Scientist: The site on the bacterial ribonuclease VapC is mostly helical, with greasy side chains lying among charged ones. How does a nanobody cover the first kind while accommodating the second? Here are the sequences, each numbered sequentially rather than by an antibody scheme.

Target: MMHYVDTSALVKLVSLEAETGAMVAWAQSGVEVATSDISRTELMRAVRRADPALAERARDLLQRLTLITVTADVCDAAGRLDPPELRSLVAIHLSAALQLGDDLESVVTYDERLGAAARLLGIPVSAPG

Starting nanobody: QVQLQESGGGLVQAGGSLRLSCAASGSFSRIKIVGWYRQAPGKEREQVAGIDSIGNTLYADSVKGRFTISRDNDTVYLQMNSLKPEDTAVYYCAAYEFPSSRRKLISEYWGQGTQVTVSS

Predicted starting complex, target first:
């Protein structure tokens, strides 16, 4: 069973933030983790803005994850997600998570919009803290 | 594999100071984040301070301004000033790494703990 982790949660494993200890404990518990190609872009841009010295750590983390390819089908499905006000990158994250089908156990995110959208679809959401 | 050993705990009067050390077997070079945690009797373990490999630090609100975390190549320190009876706890250091094995996303290593007792 897989947990989809978005960039807001991945960044807690790369940089030292208040939630880092909780995210580490969650990840240490032996969970299987997926994310998508969007997180390659988002995480690297975030660390380069904040502290470029963390770039190698971000790359190392990403290499350990199951990365869901953002295909045309994923983008098309994201375009159809409700509500229509959902921001495009949030919709792509959620569409990518849905590619896991019955293997999707939860979405792990600190982004309120992604969390709300996932809950609307009946997907368990957590933000370890 | 990393093994951690805390030292520097003990009995101190309120208002006093202690310096805790966390020494690692092996190199800290692969360790990205080191934290100090504490657990008082009947309470949950709580994070006190953290430091990453590039020097960023984090402190719990309850210790800000009194505690300072620092790092050299092989040792992480927690300088504890203006100690209060409420700081009485077992103090643990913990380290986190992305392990060589890809079976686990993250490995967490803990020391055995060192007792700090602050008398009033």
């Amino acid at each position: 069973m897989m947990h989809y982790v978005d960039t807001s949660a991945l960044v807690k494993l790369v940089s030292l933030e208040a939630e880092t200890g909780a995210m580490v404990a969650w990840a240490q518990s032996g969970v299987e983790v997926a994310t998508s190609d969007i997180s390659r872009t988002e995480l690297m841009r975030a660390v380069r803005r904040a502290d470029p010295a963390l770039a190698e750590r971000a790359r190392d983390l990403l290499q350990r994850l199951t990365l869901i390819t953002v295909t045309a089908d994923v983008c098309d499905a994201a375009g159809r997600l409700d509500p229509p006000e959902l921001r495009s990158l949030v919709a792509i994250h959620l569409s990518a998570a849905l590619q896991l089908g019955d293997d999707l156990e939860s979405v792990v995110t600190y982004d309120e919009r992604l969390g709300a959208a996932a809950r609307l679809l009946g997907i368990p959401v957590s933000a370890p803290g | 594999q990393v093994q951690l050993q805390e030292s520097g705990g003990g009995l101190v009067q309120a208002g006093g100071s202690l310096r805790l050390s966390c020494a690692a077997s092996g190199s800290f070079s692969r360790i990205k984040i080191v934290g100090w945690y504490r657990q008082a009797p009947g309470k949950e373990r709580e994070q006190v301070a953290g430091i990453d490999s590039i020097g960023n630090t984090l402190y719990a609100d309850s210790v800000k301004g009194r505690f300072t975390i620092s790092r050299d190549n092989d040792t992480v320190y927690l300088q504890m000033n203006s100690l209060k009876p409420e700081d009485t706890a077992v103090y643990y250091c913990a380290a986190y790494e992305f392990p060589s094995s890809r079976r686990k996303l993250i490995s967490e290593y803990w020391g055995q703990g060192t007792q700090v007792t602050v008398s009033s």

Colleague: All the structures and binding effects we discuss are computed, not measured in a laboratory. Each mutant is made from the running best, initially this starting nanobody, and every swap is in the binder.

Scientist: Take Y96L, in CDR3. The tyrosine rests against target V24. What happens with leucine?

Colleague: Predicted binding is weaker. Leucine still touches V24, and binder S101, K104 and L105 gain backbone hydrogen bonds to target R64, while binder L58 loses target A18. The smaller side chain may cover this surface less well than the ring.

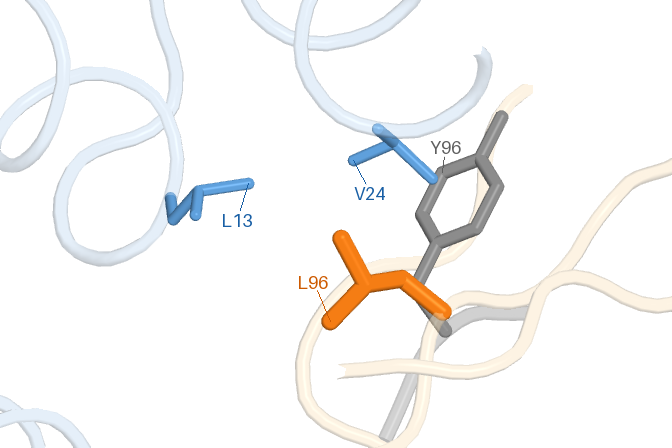
Y96L beside target L13 and V24, with the old side chain gray, the new one orange and target residues blue. Each close-up shows one of several predicted models, with close polar atoms joined by dashes; some don't hold up in repeat predictions, and the text doesn't count them.

Scientist: What about T57D in CDR2, where threonine only grazes target L16?

Colleague: It is predicted to be harmless, with no gain, so threonine stays. Aspartate also just brushes L16, and binder L58 loses target A18. The position is probably too peripheral for the charge to matter.

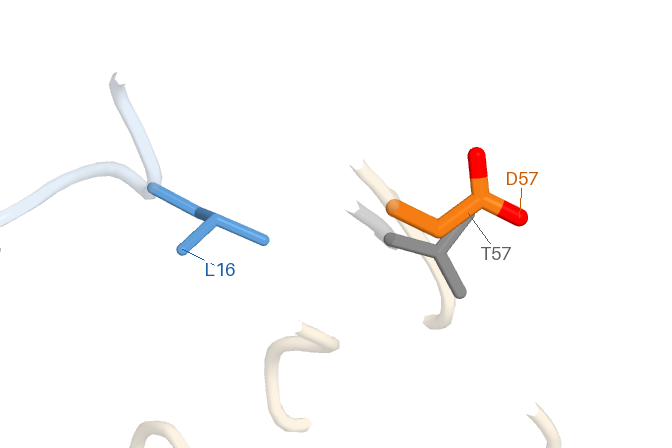
T57D beside target L16.

Scientist: Next come Y96F, F98M and L105I together. Y96 meets target V24. F98 lies against target R57, D60, L61 and R64, with a backbone hydrogen bond to R64, and L105 touches target L61, R64 and L65.

Colleague: This mutant comes out far behind in the prediction, and the binder cannot be placed reliably. Reshaping these hydrophobic side chains may spoil the fit of CDR3, but no single swap can take the blame.

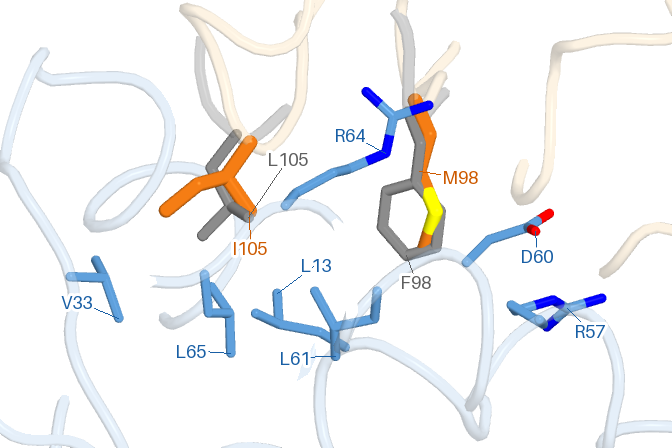
F98M and L105I near target R57, D60, L61, R64 and L65.

Scientist: And F98V alone, replacing the ring that lies across target R57, D60, L61 and R64?

Colleague: That is expected to hurt badly. No dependable binding arrangement emerges. Valine is hydrophobic too, but probably too short to span L61 and the carbon stretches of the surrounding charged side chains.

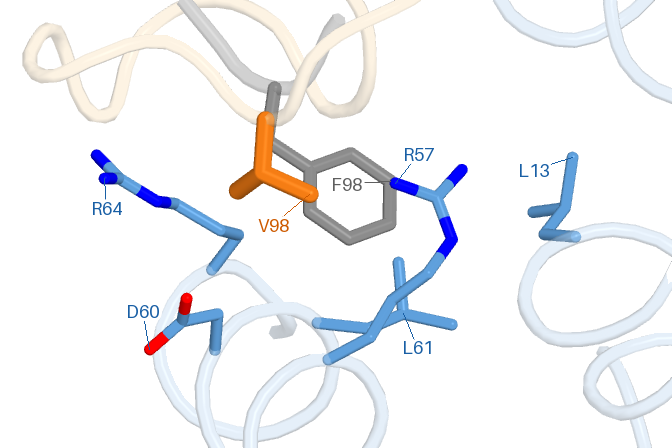
F98V among target L13, R57, D60, L61 and R64.

Scientist: Its neighbor P99 makes a backbone hydrogen bond to target R64. What does P99W do?

Colleague: It is predicted to destabilize the complex greatly, leaving no trustworthy contacts to inspect. A plausible reading is that this part of the loop has no room for a bulky indole.

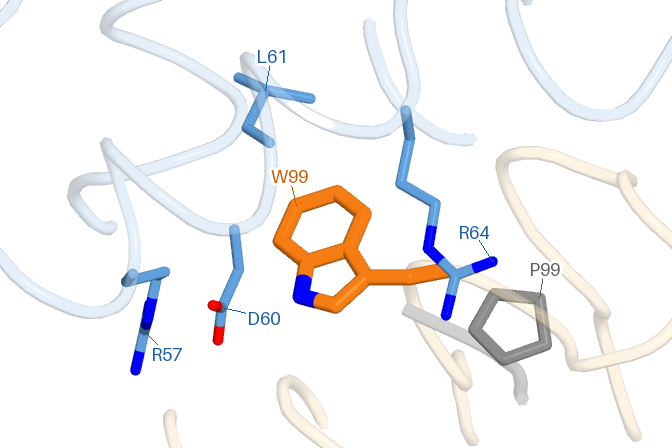
P99W near target R57, D60, L61 and R64.

Scientist: S107, also in CDR3, has no consistent contact with the target. How does S107P fare?

Colleague: Predicted binding is far weaker, and the binder's placement becomes uncertain. Direct contacts don't explain it. Proline restricts the backbone and removes an amide hydrogen, so it may distort the stretch that presents binder I106 and E108 to the target.

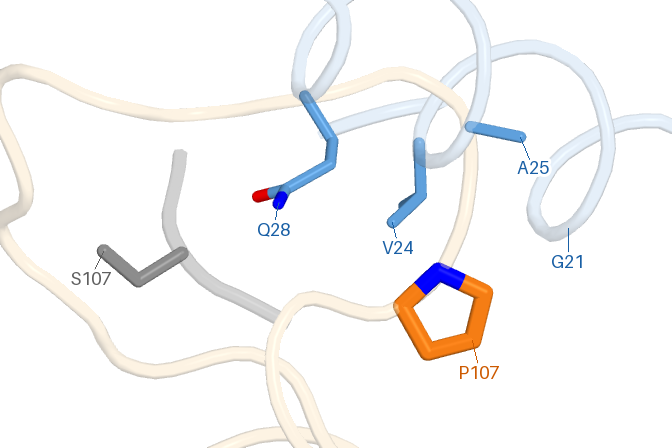
S107P, laid onto the earlier design's pose, near target G21, V24, A25 and Q28.

Scientist: Now K32L, I33V and P99S. In CDR1, K32 lies against target R57 and I33 against target L16, while P99 has that backbone bond to R64.

Colleague: The combination is predicted to be helpful and becomes the running best. L32, V33 and S99 keep the same partners, so the contacts offer no explanation. Leucine may help by removing a positive charge beside R57, though the swaps cannot be credited separately.

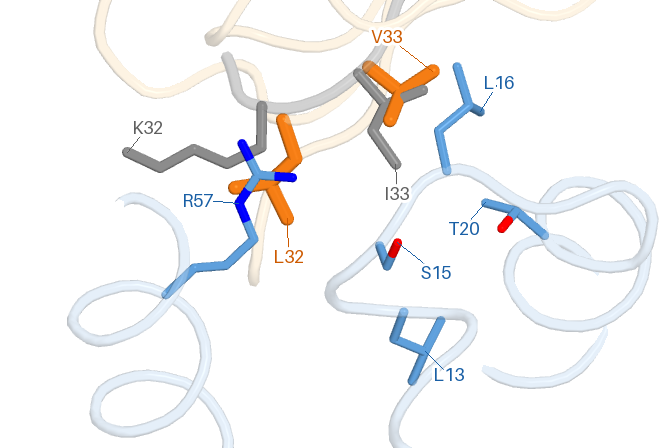
I33V and K32L near target L13, S15, L16, T20 and R57.

Scientist: In this background, Y96 touches target T20 as well as V24. What does Y96L do here?

Colleague: It comes out far behind in the prediction. Leucine reaches only V24. Binder D52 gains a hydrogen bond to the backbone of target L16, but binder I54 and I106 lose target A53 and A27, respectively. Both backgrounds suggest that tyrosine's reach matters.

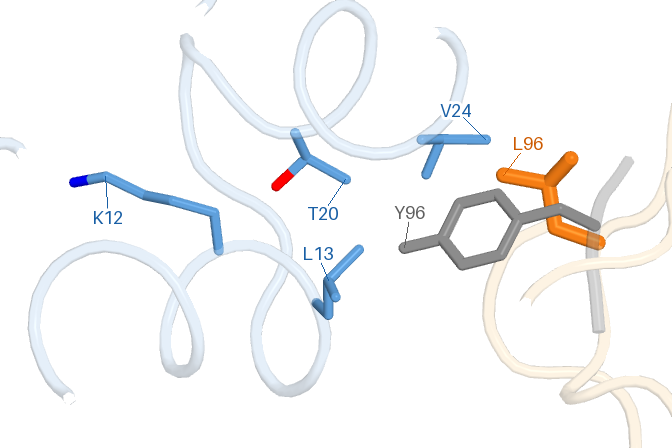
Y96L near target K12, L13, T20 and V24.

Scientist: How about N56H in CDR2? The asparagine makes only glancing contact with target L16 and D51.

Colleague: Predicted binding is stronger, and H56 is carried forward. Histidine settles against D51 and hydrogen-bonds to it, while binder D52 gains a salt bridge with target R57. The ring likely suits this spot by offering both a packing surface and a hydrogen-bond donor.

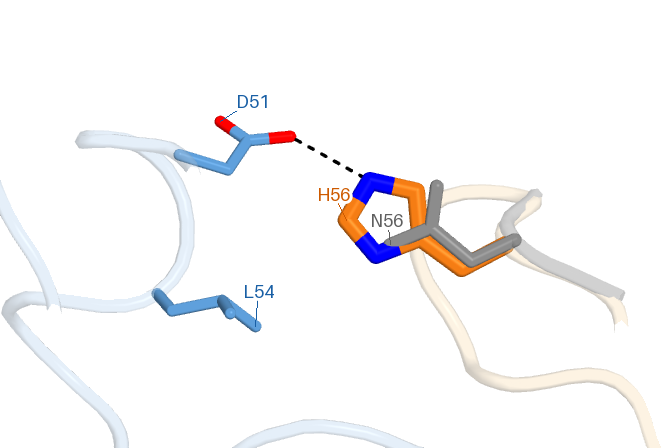
N56H beside target D51 and L54.

Scientist: R103 in CDR3 just skims target G30 and V31. What comes of R103S?

Colleague: The prediction is essentially unchanged, and arginine stays. Serine skims the same residues, suggesting that neither length nor charge contributes much here.

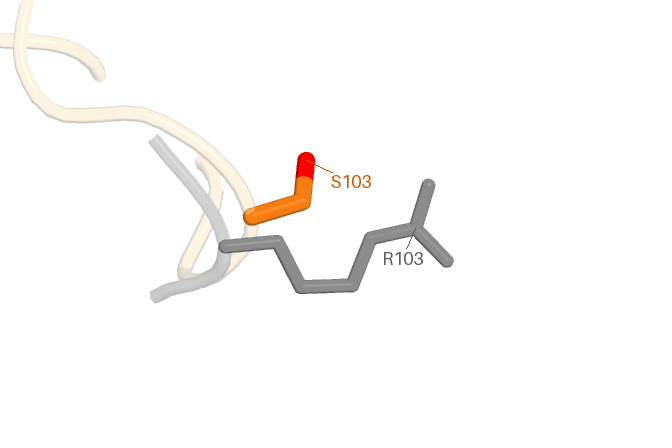
R103S, with no target residue close enough to be drawn.

Scientist: And I106V, where isoleucine sits against target A27 and Q28?

Colleague: That swap is predicted to stabilize the complex, and it joins the running best. Valine keeps both partners and adds target V24, although binder L58 loses target A18 and binder L105 loses target R64. The shorter side chain may let the loop sit closer to this helix.

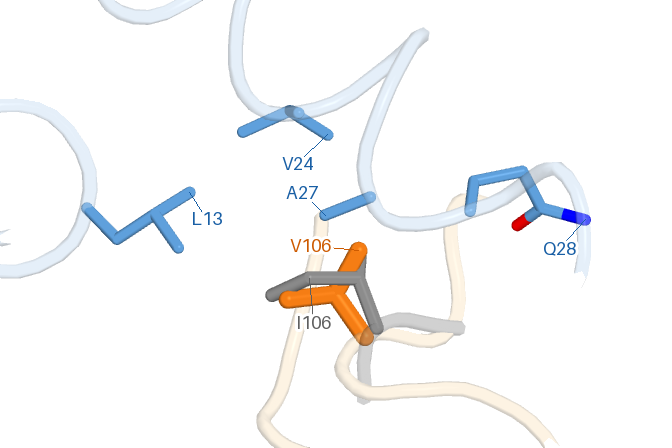
I106V near target L13, V24, A27 and Q28.

Scientist: Consider L32Y, V33I and H56N. L32 touches target R57, V33 touches target L16, and H56 both packs against and hydrogen-bonds to target D51.

Colleague: Together they are predicted to be very harmful. Y32 keeps R57 and adds a hydrogen bond to target D60, I33 keeps L16, and N56 bonds to D51 without the packing. Undoing the histidine swap probably contributes, but the others may too. An extra hydrogen bond doesn't guarantee a gain.

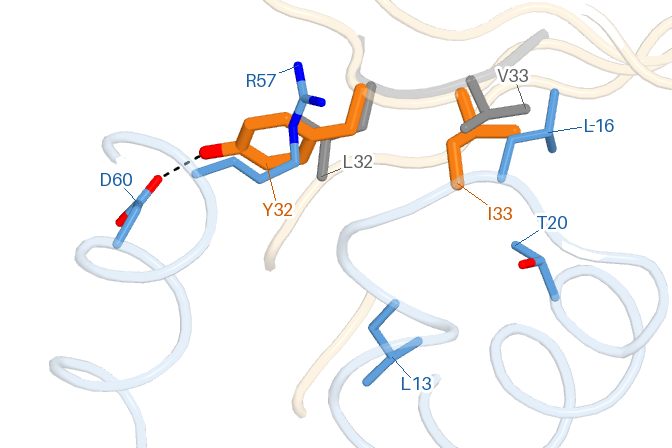
L32Y and V33I near target L13, L16, T20, R57 and D60.

Scientist: I54 in CDR2 covers target A53 and L54. What about I54L?

Colleague: It comes out level in the prediction, so isoleucine remains. Leucine covers the same pair, and binder L58 regains target A18. This hydrophobic patch seems to accept either branching pattern.

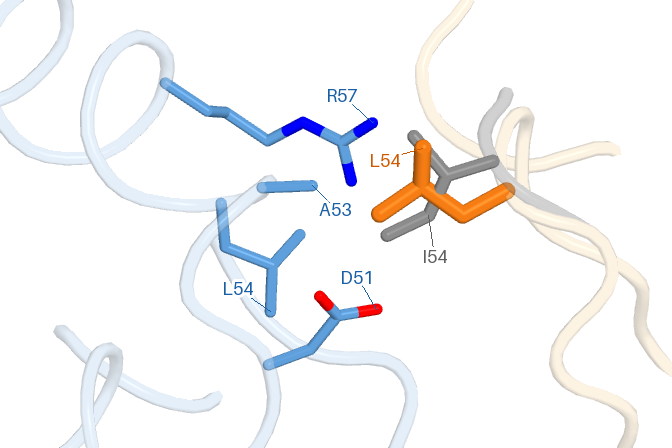
I54L near target D51, A53, L54 and R57.

Scientist: Staying in CDR2, take S53N, H56V and L58V. S53 hydrogen-bonds to target R57, H56 engages target D51, and L58 rests on target L16.

Colleague: Predicted binding is much weaker. N53 and V58 keep those partners, but V56 loses D51 and only brushes L16. Binder D52 picks up L16, while binder I54 loses target A53. Valine's inability to hydrogen-bond with D51 is a likely cause, though this mutant doesn't isolate it.

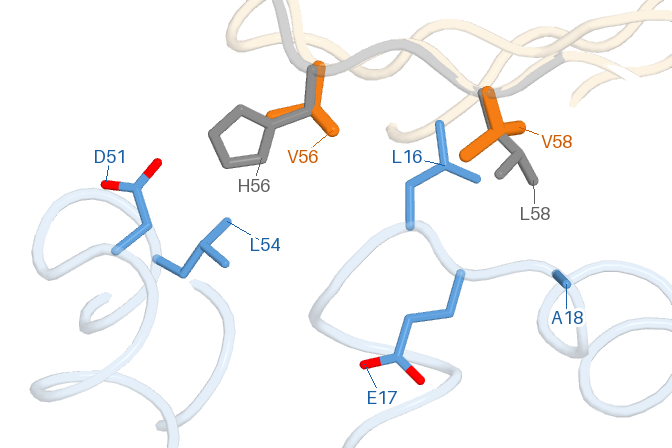
L58V and H56V near target L16, E17, A18, D51 and L54.

Scientist: S100 in CDR3 hardly reaches target R64. How does S100D do?

Colleague: It is expected neither to help nor to hurt, and isn't kept. Aspartate does form a salt bridge with R64, but the cost of stripping water from both charges may cancel the attraction.

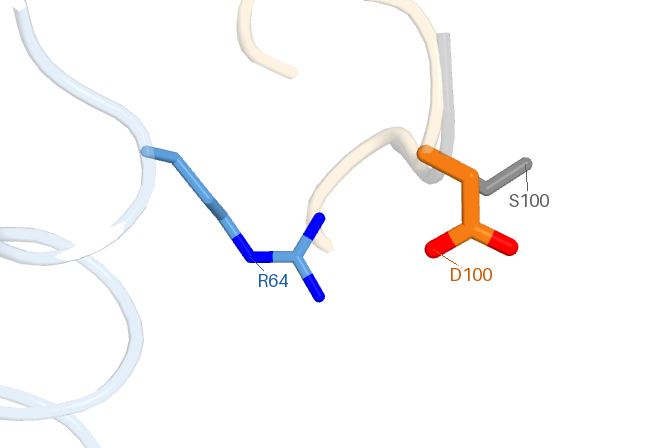
S100D beside target R64.

Scientist: What of V33L, where valine contacts target L16?

Colleague: That is expected to hurt. Leucine still meets L16, but binder Y96 loses target T20. Its bulk, branching farther from the backbone, may disturb the packing around the tyrosine.

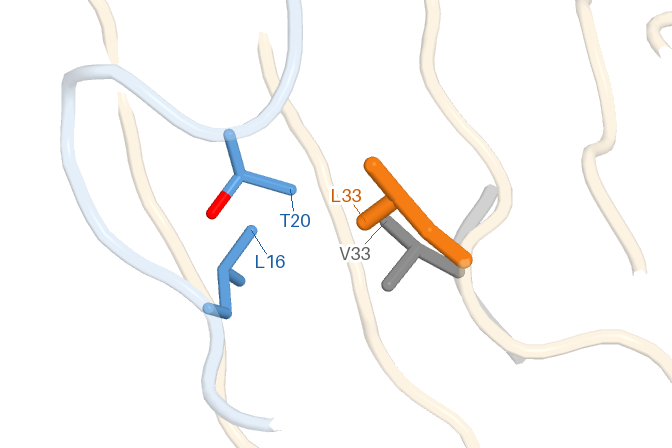
V33L beside target L16 and T20.

Scientist: Now S53N, Y96L and K104R. S53 bonds to target R57, and K104 lies against target G30. By now Y96 hydrogen-bonds to the backbone of target L13, besides touching T20 and V24.

Colleague: The prediction puts this mutant far behind. N53 keeps its bond, L96 retains only V24, and R104 leaves G30 to graze target A27 and Q28. Binder E108 gains a hydrogen bond to Q28, while binder R30 approaches the like-charged target R64. Given its effect alone, Y96L is the main suspect, although the other swaps may add to it.

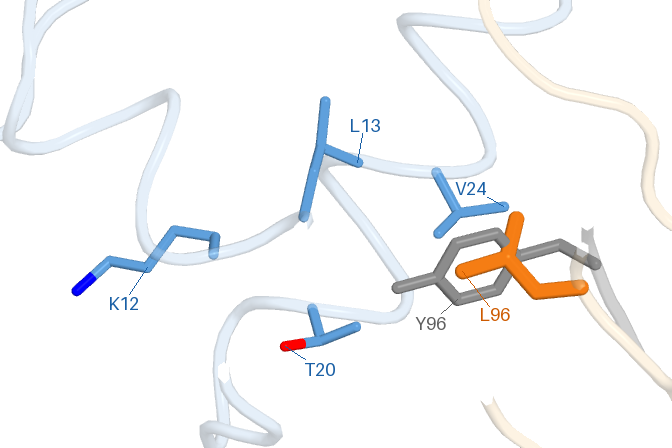
Y96L with target K12, L13, T20 and V24.

Scientist: And S99L? The serine's backbone hydrogen-bonds to target R64.

Colleague: It is predicted to destabilize the complex severely, with no reliable placement of the binder. Proline and serine are both accommodated here, whereas tryptophan and leucine are not, which suggests a size limit.

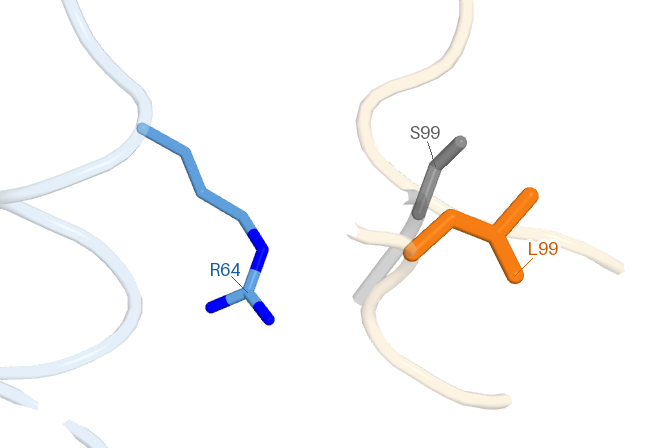
S99L beside target R64.

Scientist: Which design is best overall?

Colleague: The one carrying K32L, I33V, N56H, P99S and I106V. Its predicted binding is far stronger than the starting nanobody's, and its interface is modelled with confidence.

Final nanobody: QVQLQESGGGLVQAGGSLRLSCAASGSFSRILVVGWYRQAPGKEREQVAGIDSIGHTLYADSVKGRFTISRDNDTVYLQMNSLKPEDTAVYYCAAYEFSSSRRKLVSEYWGQGTQVTVSS

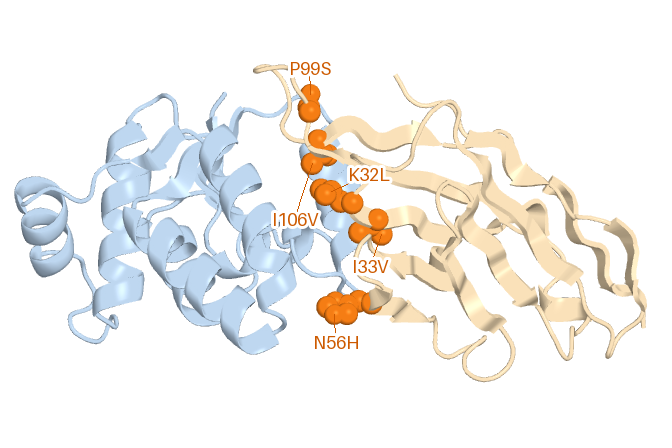
The whole final complex, with the target pale blue, the binder pale orange and side chains that differ from the start as orange spheres.

Scientist: So what does this target want from a binder?

Colleague: The predictions favor aromatic anchors in CDR3: Y96 reaching target L13, T20 and V24, and F98 lying across target R57, D60, L61 and R64. Alongside them, binder L105 covers target A27, L61 and L65, and a compact V106 fits against target V24, A27 and Q28.

In CDR2, they favor histidine at 56 facing target D51, with isoleucine or leucine at 54. Binder D52 and S53 supply polar partners for target R57. In CDR1, the preferred design has leucine at 32 beside R57 and valine at 33 on target L16.

They argue against shrinking the aromatic anchors to aliphatic side chains, or placing bulk at binder position 99, leucine at 33 or proline at 107. The charge swaps at the fringe, at 57, 100 and 103, bring no predicted gain, even when a salt bridge forms.